# Shaping an antibody for a helical sigma factor domain

## The two sequences and the site

The target is the RNA polymerase sigma factor 70 region 4 type 2 domain-containing protein from Rhodococcus, possibly one domain of a longer chain. In sigma factors of this family, region 4 typically helps recognize promoter DNA.

Target sequence: MQVDSCRSAVLEAVEALPALERETLALVFYRGMSCDEVAATMKTTVDVVRDRLHVGARTLLAGVGGRL

Starting antibody, heavy-chain and light-chain variable domains: VH: QVQLVQSGAEVKKPGSSVKVSCKASGGSFDPDVTSWVRQAPGQGLEWMGWIFPLVDVENYAQKFQGRVIITADESSNTAYMELNSLKSEDTAVYYCAKGRVRLTVTGAFGFEFVLDIWGQGTMVTVSS VL: DIVLTQTPLSLPVSLGDQASISCRSSQSLLNFFGNNNLHWYLQKPGQSPKLLIYKVSNRASGVPDRFSGSGSGTDFTLKISRVEAEDLGVYFCSQEVFLLILTFGAGTKLELK

Backbone model:
Amino acid sequence: MQVDSCRSAVLEAVEALPALERETLALVFYRGMSCDEVAATMKTTVDVVRDRLHVGARTLLAGVGGRL
Amino acid sequence: QVQLVQSGAEVKKPGSSVKVSCKASGGSFDPDVTSWVRQAPGQGLEWMGWIFPLVDVENYAQKFQGRVIITADESSNTAYMELNSLKSEDTAVYYCAKGRVRLTVTGAFGFEFVLDIWGQGTMVTVSS
Amino acid sequence: DIVLTQTPLSLPVSLGDQASISCRSSQSLLNFFGNNNLHWYLQKPGQSPKLLIYKVSNRASGVPDRFSGSGSGTDFTLKISRVEAEDLGVYFCSQEVFLLILTFGAGTKLELK
């Protein structure tokens, strides 16, 4: 797997994420927020936050893993 | 301060299975990955797989695909590694190790981790 | 797949010597984000491995400044400016490919002459 191909796959996978899943991943992993804090911020439940994290992460790993 | 305590040493017969536990204490809210790494006597380190419980995803080294099952119980902060169809060459010390998952420096999406906390190791001896 | 080749496999030293350990990757480790995810671990006799240096040159907490790492792409080096008895053991380089796989080098045993 070439480095340029890996970069393209990551960018495409990120752009393919639905907005709520992308935002949820960013708040947890980039901003370091807990699931409780994200749920409060996004006016939703912890269960919905965890589901968005799961869906978002699997989508990214599948997209990147398929092109690596 | 996170500490990893593994289950005790085991002696197994060929063809059987082993399940090693790895309990974390002193944990935080940070998302982390648990990896399993083994070391045969006098040999180097061999990665077996990892689990990322927050997102319910796992991945295995190709050599162990089909023989290893890695699971986690978030309520007890315990990860497990089960290795099936044991052979004498599976005699090794089995380590669990944890790494905090981070996004990359630029904020572009990407997961990375480093194994900075290791368990004490569990000796598994497969007698022929 | 990425292969990490460490040299030497055994490095006999006297206390106070400078030591240098090499790790060469079969493919560039410079990832999409401009980072080399190459790490170093030390396993002292009878102990679990411990993180020594992460991302080429960053010392883990509590690691003395006599340890330094350098390199980019395919060639990486760990240096110890003055070997002490507590530094003896096996040094492993490792790499991580974007949460997919981990790979370790075969190890370099730092031992007394």

Residues are numbered sequentially along each chain, not by an antibody scheme. Binder residues are labelled heavy-chain or light-chain; all others belong to the target. No laboratory measurement of affinity supports what follows: the structures and the outcomes alike are computed.

The site is mostly helical. Val10, Leu11, Phe29, Leu53, Leu60, Leu61 and Val64 offer greasy surface, while Arg7, Arg50 and Arg58 add positive charge. Met1, Gly32, Met33, Ser34 and Leu68 lie in loops. The starting antibody could not be placed on the target with confidence, so its contacts are unknown.

## The H2 loop and its partners

Step 1 made two heavy-chain replacements: valine 55 to leucine in CDR-H2 and threonine 104 to serine in CDR-H3. With no trusted placement, neither old residue had a known contact. The pair is expected to hurt, and the start remained the current lead. The new model was equally unplaced, so contacts cannot explain the result. Both changes are conservative in chemistry, one adding a little greasy bulk and the other removing a methyl group.

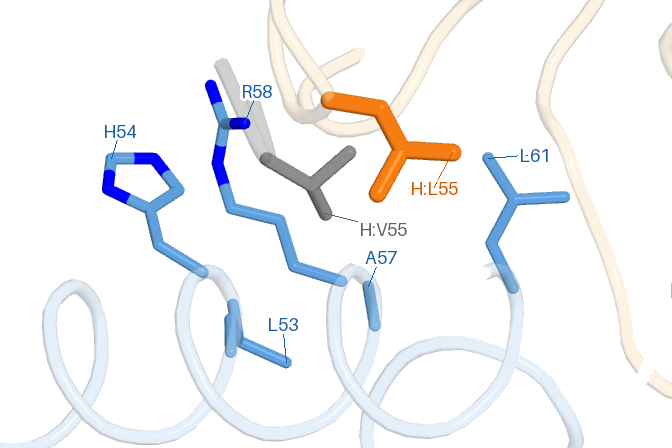
Heavy-chain valine 55 to leucine, with the old side chain in gray, the new one in orange and target residues including Leu53, His54 and Ala57 in blue. Dashes in these pictures mark polar contacts in a single prediction; some don't hold up in repeat predictions, and the text doesn't count them.

Step 2 changed heavy-chain glycine 107 to arginine and phenylalanine 109 to glycine, both in CDR-H3, and light-chain phenylalanine 32 to leucine in CDR-L1. The old contacts were again unknown. By the score the result was level with the current lead, which stayed unchanged. No reliable pose emerged, so opposing effects could be hidden within the trio.

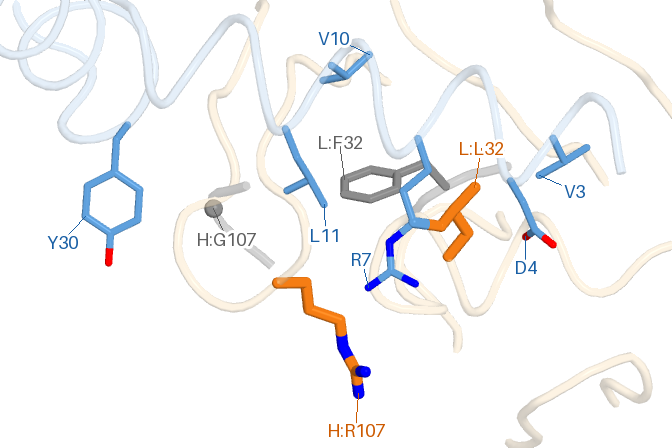
Light-chain phenylalanine 32 to leucine and heavy-chain glycine 107 to arginine, drawn with target residues including Arg7, Val10 and Leu11.

Step 3 took heavy-chain phenylalanine 52 to valine and valine 55 to glutamine, both in CDR-H2, plus light-chain leucine 100 to proline in CDR-L3. What the old residues touched was not known. The variant is inferior by the score and was set aside. Its pose was no clearer, but all three replacements gave up greasy or aromatic surface, which may have mattered.

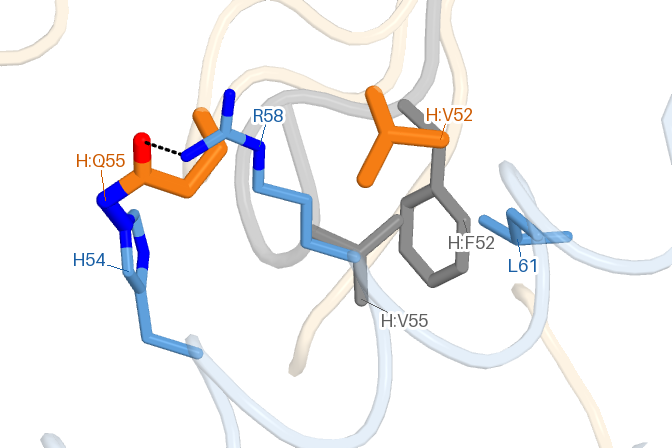
Heavy-chain valine 55 to glutamine and phenylalanine 52 to valine, with the old binder laid onto the new pose near target His54, Arg58 and Leu61.

Step 4 stayed in CDR-H2, with heavy-chain tryptophan 50 to serine and aspartate 56 to proline. Neither original residue had an established contact. This pair, too, is expected to hurt, so the start was kept. There was still no dependable pose; a possible reason is that serine lacks tryptophan's large aromatic surface.

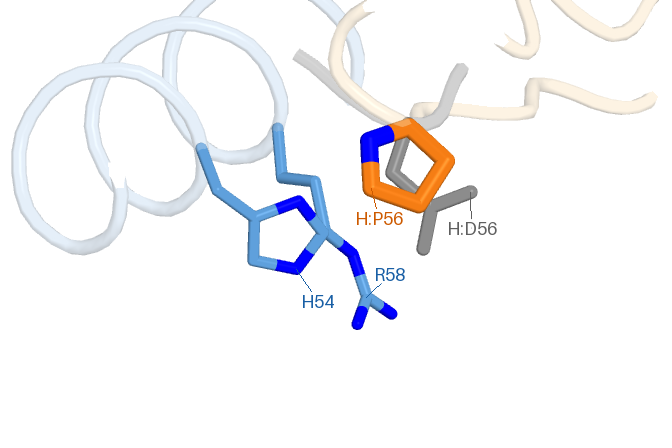
Heavy-chain aspartate 56 to proline, with target residues His54 and Arg58.

Step 5 combined heavy-chain valine 55 to phenylalanine with two light-chain replacements, phenylalanine 32 to leucine and phenylalanine 98 to tyrosine, the latter in CDR-L3. The starting contacts remained unknown. By the score the trio is inferior, and none of it was carried forward. With no settled placement, the loss cannot be assigned to any one of the three.

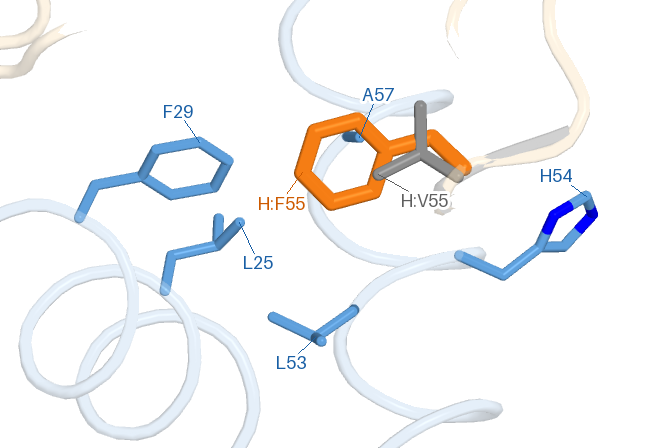
Heavy-chain valine 55 to phenylalanine, with target residues including Phe29, Leu53 and Ala57.

## The H1 loop, the H3 tip and the light-chain loops

Step 6 made three heavy-chain replacements: proline 31 to arginine in CDR-H1, and threonine 104 to serine and alanine 108 to phenylalanine in CDR-H3. No earlier contacts were known for them. The variant is superior by the score, and all three became part of the current lead. It also gained a usable pose, in which the Arg31 side chain hydrogen-bonded to the backbone of target Val28, while Ser104 and Phe108 had no lasting contact. Arginine's polar, charged side chain can form such a bond where proline's cannot, a likely contribution, though the three changes were not separated.

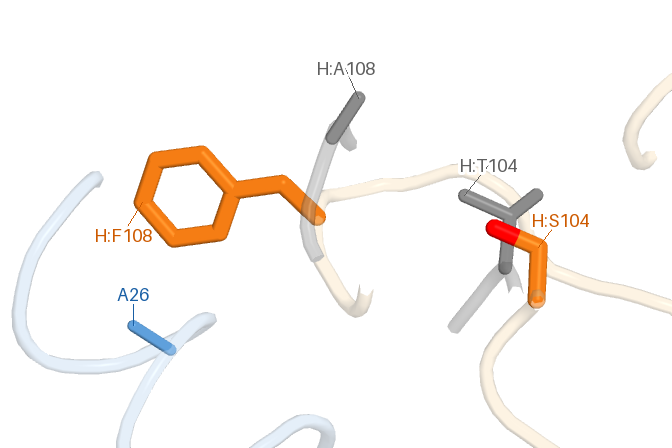
Heavy-chain alanine 108 to phenylalanine and threonine 104 to serine, with target residue Ala26.

Step 7 replaced heavy-chain leucine 54 with methionine, heavy-chain aspartate 56 with phenylalanine and light-chain phenylalanine 32 with serine. Leu54 had rested against target Phe29 and Leu53, the backbone of Asp56 had hydrogen-bonded to His54, and light-chain Phe32 had covered Arg7 and Val10. The combination is expected to hurt, and the current lead stood. Met54 moved to Val28, and Phe56 kept the backbone bond while adding contact with Arg50 and His54. Ser32 kept only faint contact, probably because it is too small and polar to replace a phenyl ring.

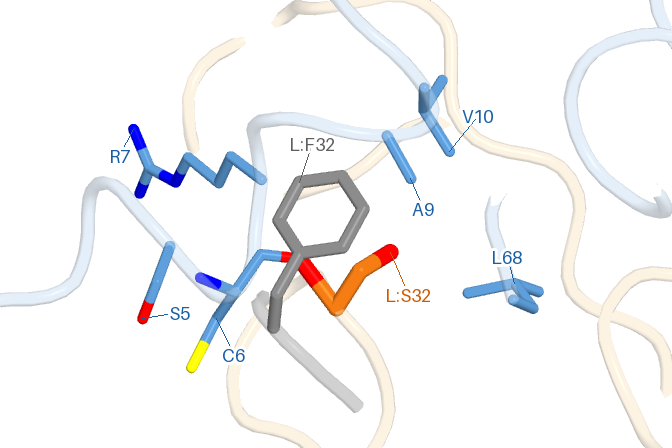
Light-chain phenylalanine 32 to serine, with the old binder laid onto the new pose near target residues including Arg7 and Val10.

Step 8 paired heavy-chain valine 55 to leucine with light-chain phenylalanine 98 to glycine. Val55 had packed against target Phe29, Leu53 and Ala57, with its backbone bonded to His54; light-chain Phe98 had covered Val64. The pair is inferior by the score and was not adopted. Leu55 reproduced every contact of Val55, but Gly98 made none and the pose shifted. The missing aromatic side chain at light-chain position 98 is a plausible cause.

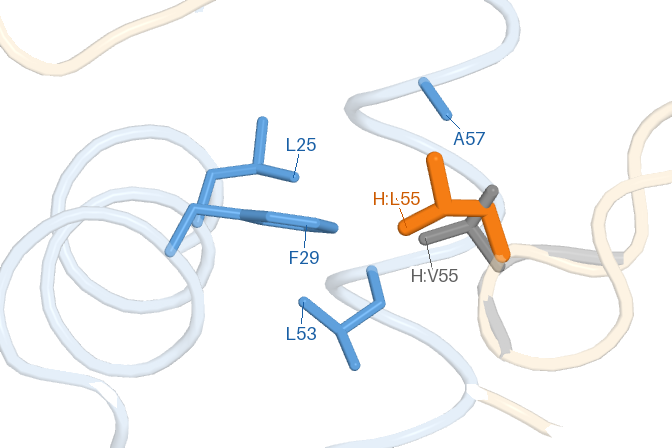
Heavy-chain valine 55 to leucine, with target residues Leu25, Phe29, Leu53 and Ala57.

Step 9 changed heavy-chain arginine 31 to leucine, light-chain glutamine 27 to valine and light-chain leucine 100 to isoleucine. Arg31 had bonded to the backbone of target Val28, Gln27 had only grazed Met1, and light-chain Leu100 had packed on Leu61, Val64, Gly65 and Leu68. These replacements are expected to hurt, leaving the current lead in place. Leu31 lost its contact, Val27 stayed marginal, and Ile100 kept all but Gly65. Leucine's side chain cannot hydrogen-bond, which may account for part of the loss.

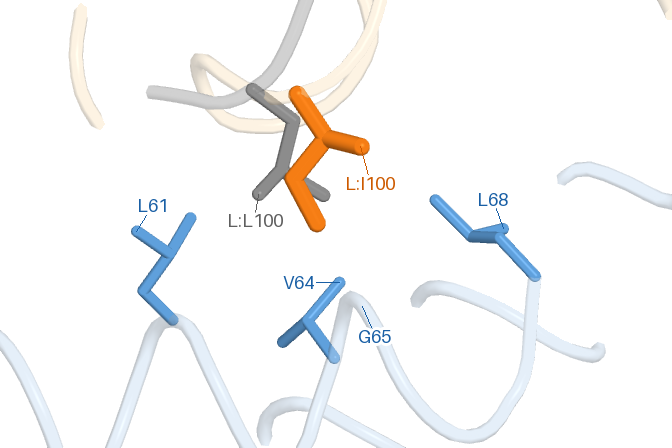
Light-chain leucine 100 to isoleucine, with target residues Leu61, Val64, Gly65 and Leu68.

## The L1 and L3 loops

Step 10 made two light-chain replacements, leucine 29 to methionine in CDR-L1 and isoleucine 101 to histidine in CDR-L3. Neither old residue had a lasting target contact. The pair is superior by the score, by a large margin, and both changes joined the current lead. Met29 now packed on target Met1, perhaps helped by its longer, flexible side chain, while His101 still touched nothing steadily. Elsewhere, heavy-chain Arg31 added a bond to the backbone of Met33, Trp50 reached Leu61 and Phe108 reached Phe29. Some other contacts were lost, and the two replacements' shares remain unknown.

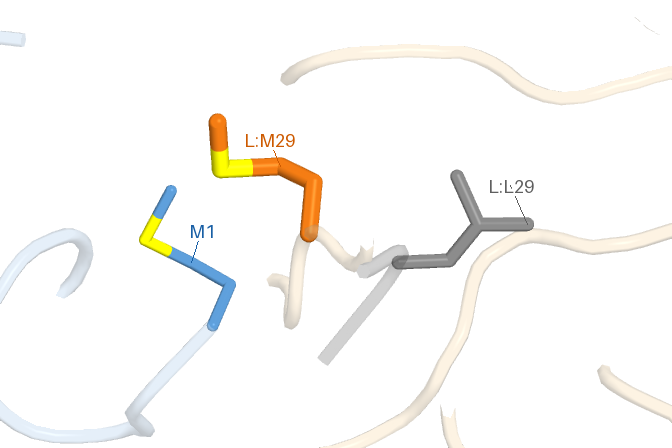
Light-chain leucine 29 to methionine, with the old binder laid onto the new pose near target Met1.

Step 11 placed heavy-chain valine 55 to leucine beside arginine 102 to glycine in CDR-H3. Val55 had the same target contacts as before, and Arg102 had no steady one. By the score the result is inferior, so neither replacement was kept. Leu55 again matched valine's contacts and Gly102 made none, but the pose shifted. The salt bridge between heavy-chain Glu58 and target Arg58 disappeared, a loss of paired charges that may have contributed.

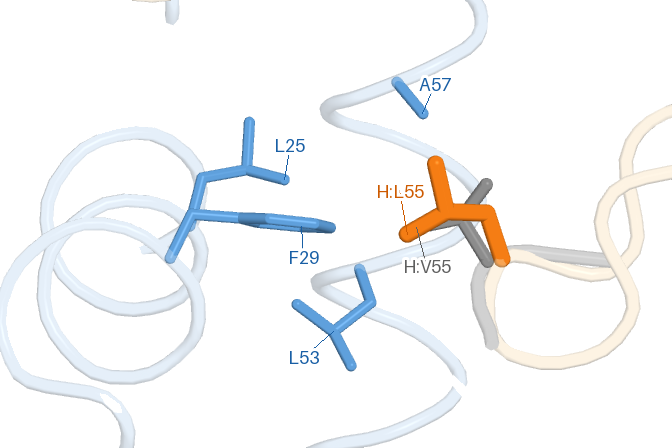
Heavy-chain valine 55 to leucine in the updated lead, with target residues Leu25, Phe29, Leu53 and Ala57.

Step 12 changed light-chain phenylalanine 32 to leucine and asparagine 35 to aspartate, both in CDR-L1. Phe32 had packed on target Arg7, Val10 and Leu11; Asn35 had no steady contact. The pair is expected to hurt, and the current lead was retained. Leu32 only brushed Cys6 and Ser8, while Asp35 remained without contact. The smaller, non-aromatic leucine probably could not cover the same surface.

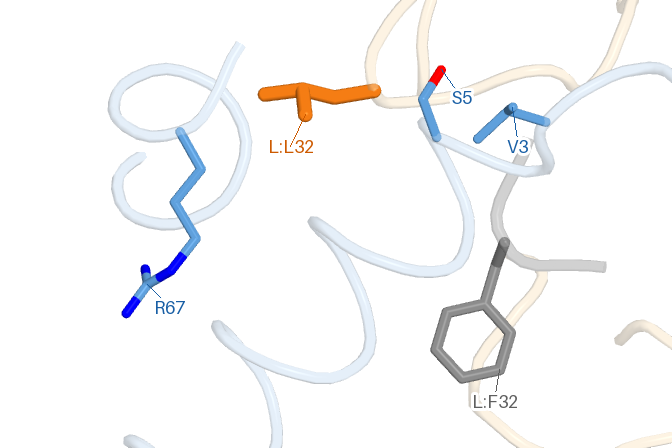
Light-chain phenylalanine 32 to leucine, with the old binder laid onto the new pose near target Val3, Ser5 and Arg67.

## The H2 and H3 loops over the helices

Step 13 replaced heavy-chain phenylalanine 52 with valine and phenylalanine 109 with methionine. Phe52 had packed on target Phe29, and Phe109 on Val10 and Leu60. The variant is inferior by the score and went no further. Val52 barely met Phe29, Met109 had no steady contact, and the pose shifted. Losing two aromatic rings from a greasy surface is the likely reason.

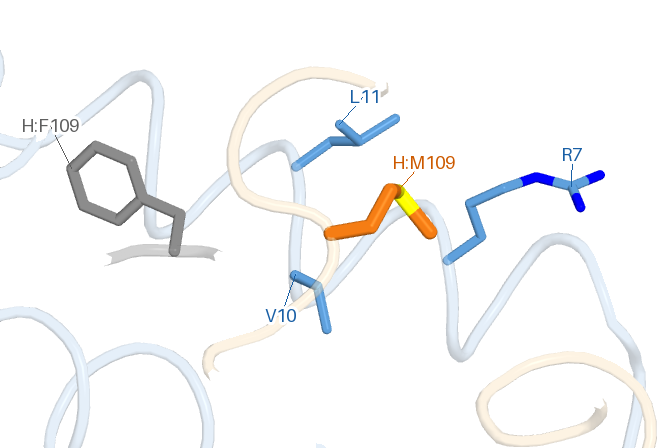
Heavy-chain phenylalanine 109 to methionine, with the old binder laid onto the new pose near target Arg7, Val10 and Leu11.

Step 14 combined heavy-chain leucine 54 to proline with light-chain asparagine 31 to lysine. Leu54 had packed on target Phe29 and Leu53, while Asn31 had only brushed Cys6. Together they are expected to hurt badly, and the current lead did not change. The placement was no longer reliable, so no new contacts can be described. Proline's rigid ring may have disturbed the H2 loop, but lysine's part cannot be excluded.

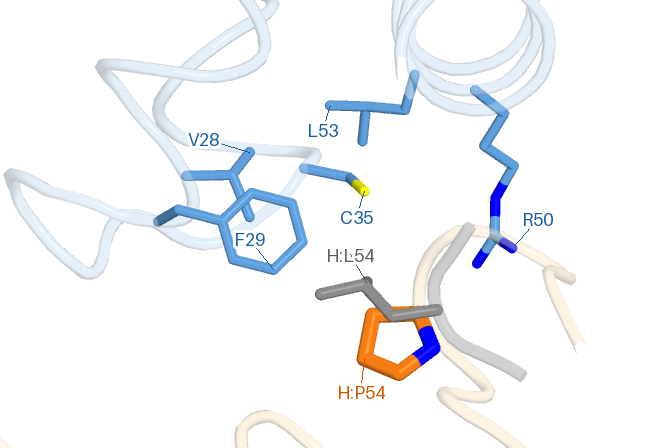
Heavy-chain leucine 54 to proline, with target residues including Val28, Phe29 and Leu53.

Step 15 brought together heavy-chain valine 55 to leucine, heavy-chain phenylalanine 109 to tyrosine and light-chain glutamate 96 to asparagine. Val55 had its familiar contacts, Phe109 had packed on target Val10 and Leu60, and Glu96 had no steady contact. The trio is inferior by the score, and by a wide margin; nothing was carried forward. Leu55 preserved valine's contacts, Tyr109 moved to Leu11 and Val14, Asn96 touched nothing steadily, and the pose shifted. Tyrosine's added polar hydroxyl may suit this greasy surface less well.

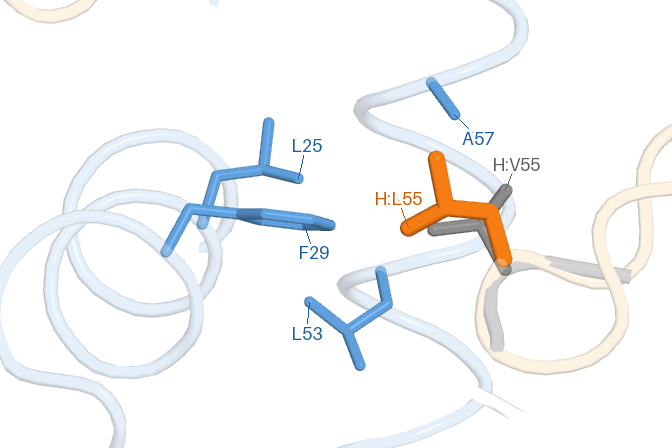
Heavy-chain valine 55 to leucine, again with target residues Leu25, Phe29, Leu53 and Ala57.

## The complete interface

The overall best was therefore the lead established in step 10. It carries heavy-chain Arg31, Ser104 and Phe108 and light-chain Met29 and His101, and is predicted to be far better than the start. Confidence in its modelled interface is moderate.

Final antibody, heavy-chain and light-chain variable domains: VH: QVQLVQSGAEVKKPGSSVKVSCKASGGSFDRDVTSWVRQAPGQGLEWMGWIFPLVDVENYAQKFQGRVIITADESSNTAYMELNSLKSEDTAVYYCAKGRVRLSVTGFFGFEFVLDIWGQGTMVTVSS VL: DIVLTQTPLSLPVSLGDQASISCRSSQSMLNFFGNNNLHWYLQKPGQSPKLLIYKVSNRASGVPDRFSGSGSGTDFTLKISRVEAEDLGVYFCSQEVFLLHLTFGAGTKLELK

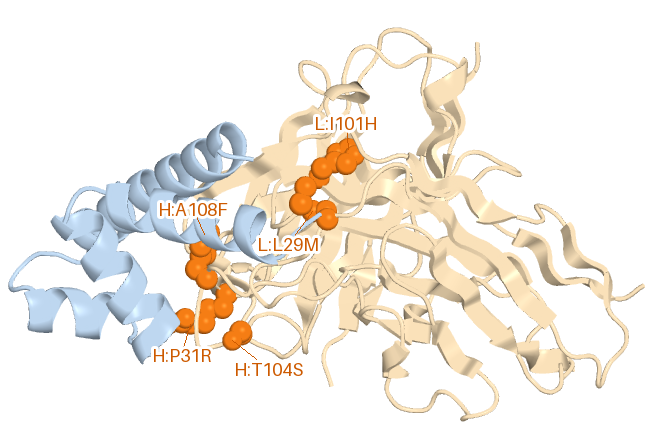
The whole final complex, with the target in pale blue, the binder in pale orange and the side chains that differ from the start as orange spheres.

## What this target wants from a binder

The predictions favor an H2 loop that sets greasy side chains against the target's helices. Heavy-chain Phe52, Leu54 and Val55 meet Phe29, with Leu54 and Val55 also reaching Leu53. Valine is the favored choice at 55: leucine, glutamine and phenylalanine appeared only in losing combinations, though never alone. Since leucine kept valine's contacts wherever these could be seen, contacts do not explain that preference. Proline at 54 or 56 is best avoided, with the same caution about combined changes.

Aromatic side chains are favored at heavy-chain 108 and 109 and light-chain 32 and 98, facing Phe29, Val10, Leu11, Leu60 and Val64. Phenylalanine is the safest choice at heavy-chain 109 and light-chain 32; replacing both made no clear difference in the unplaced start, but later changes at either position came with losses. Light-chain Leu99 and Leu100 extend the greasy contact to Leu61 and Gly65.

At the edges, polarity and charge matter. Arginine at heavy-chain 31 can bond to the backbones of Val28 and Met33, while heavy-chain Glu58 and Glu74 pair with Arg58 and Arg50. Light-chain Met29 offers contact with Met1, though its benefit was never separated from that of His101. What the predictions disfavor is trimming the aromatic residues, putting small or polar side chains where greasy ones pack, or removing the arginine at 31.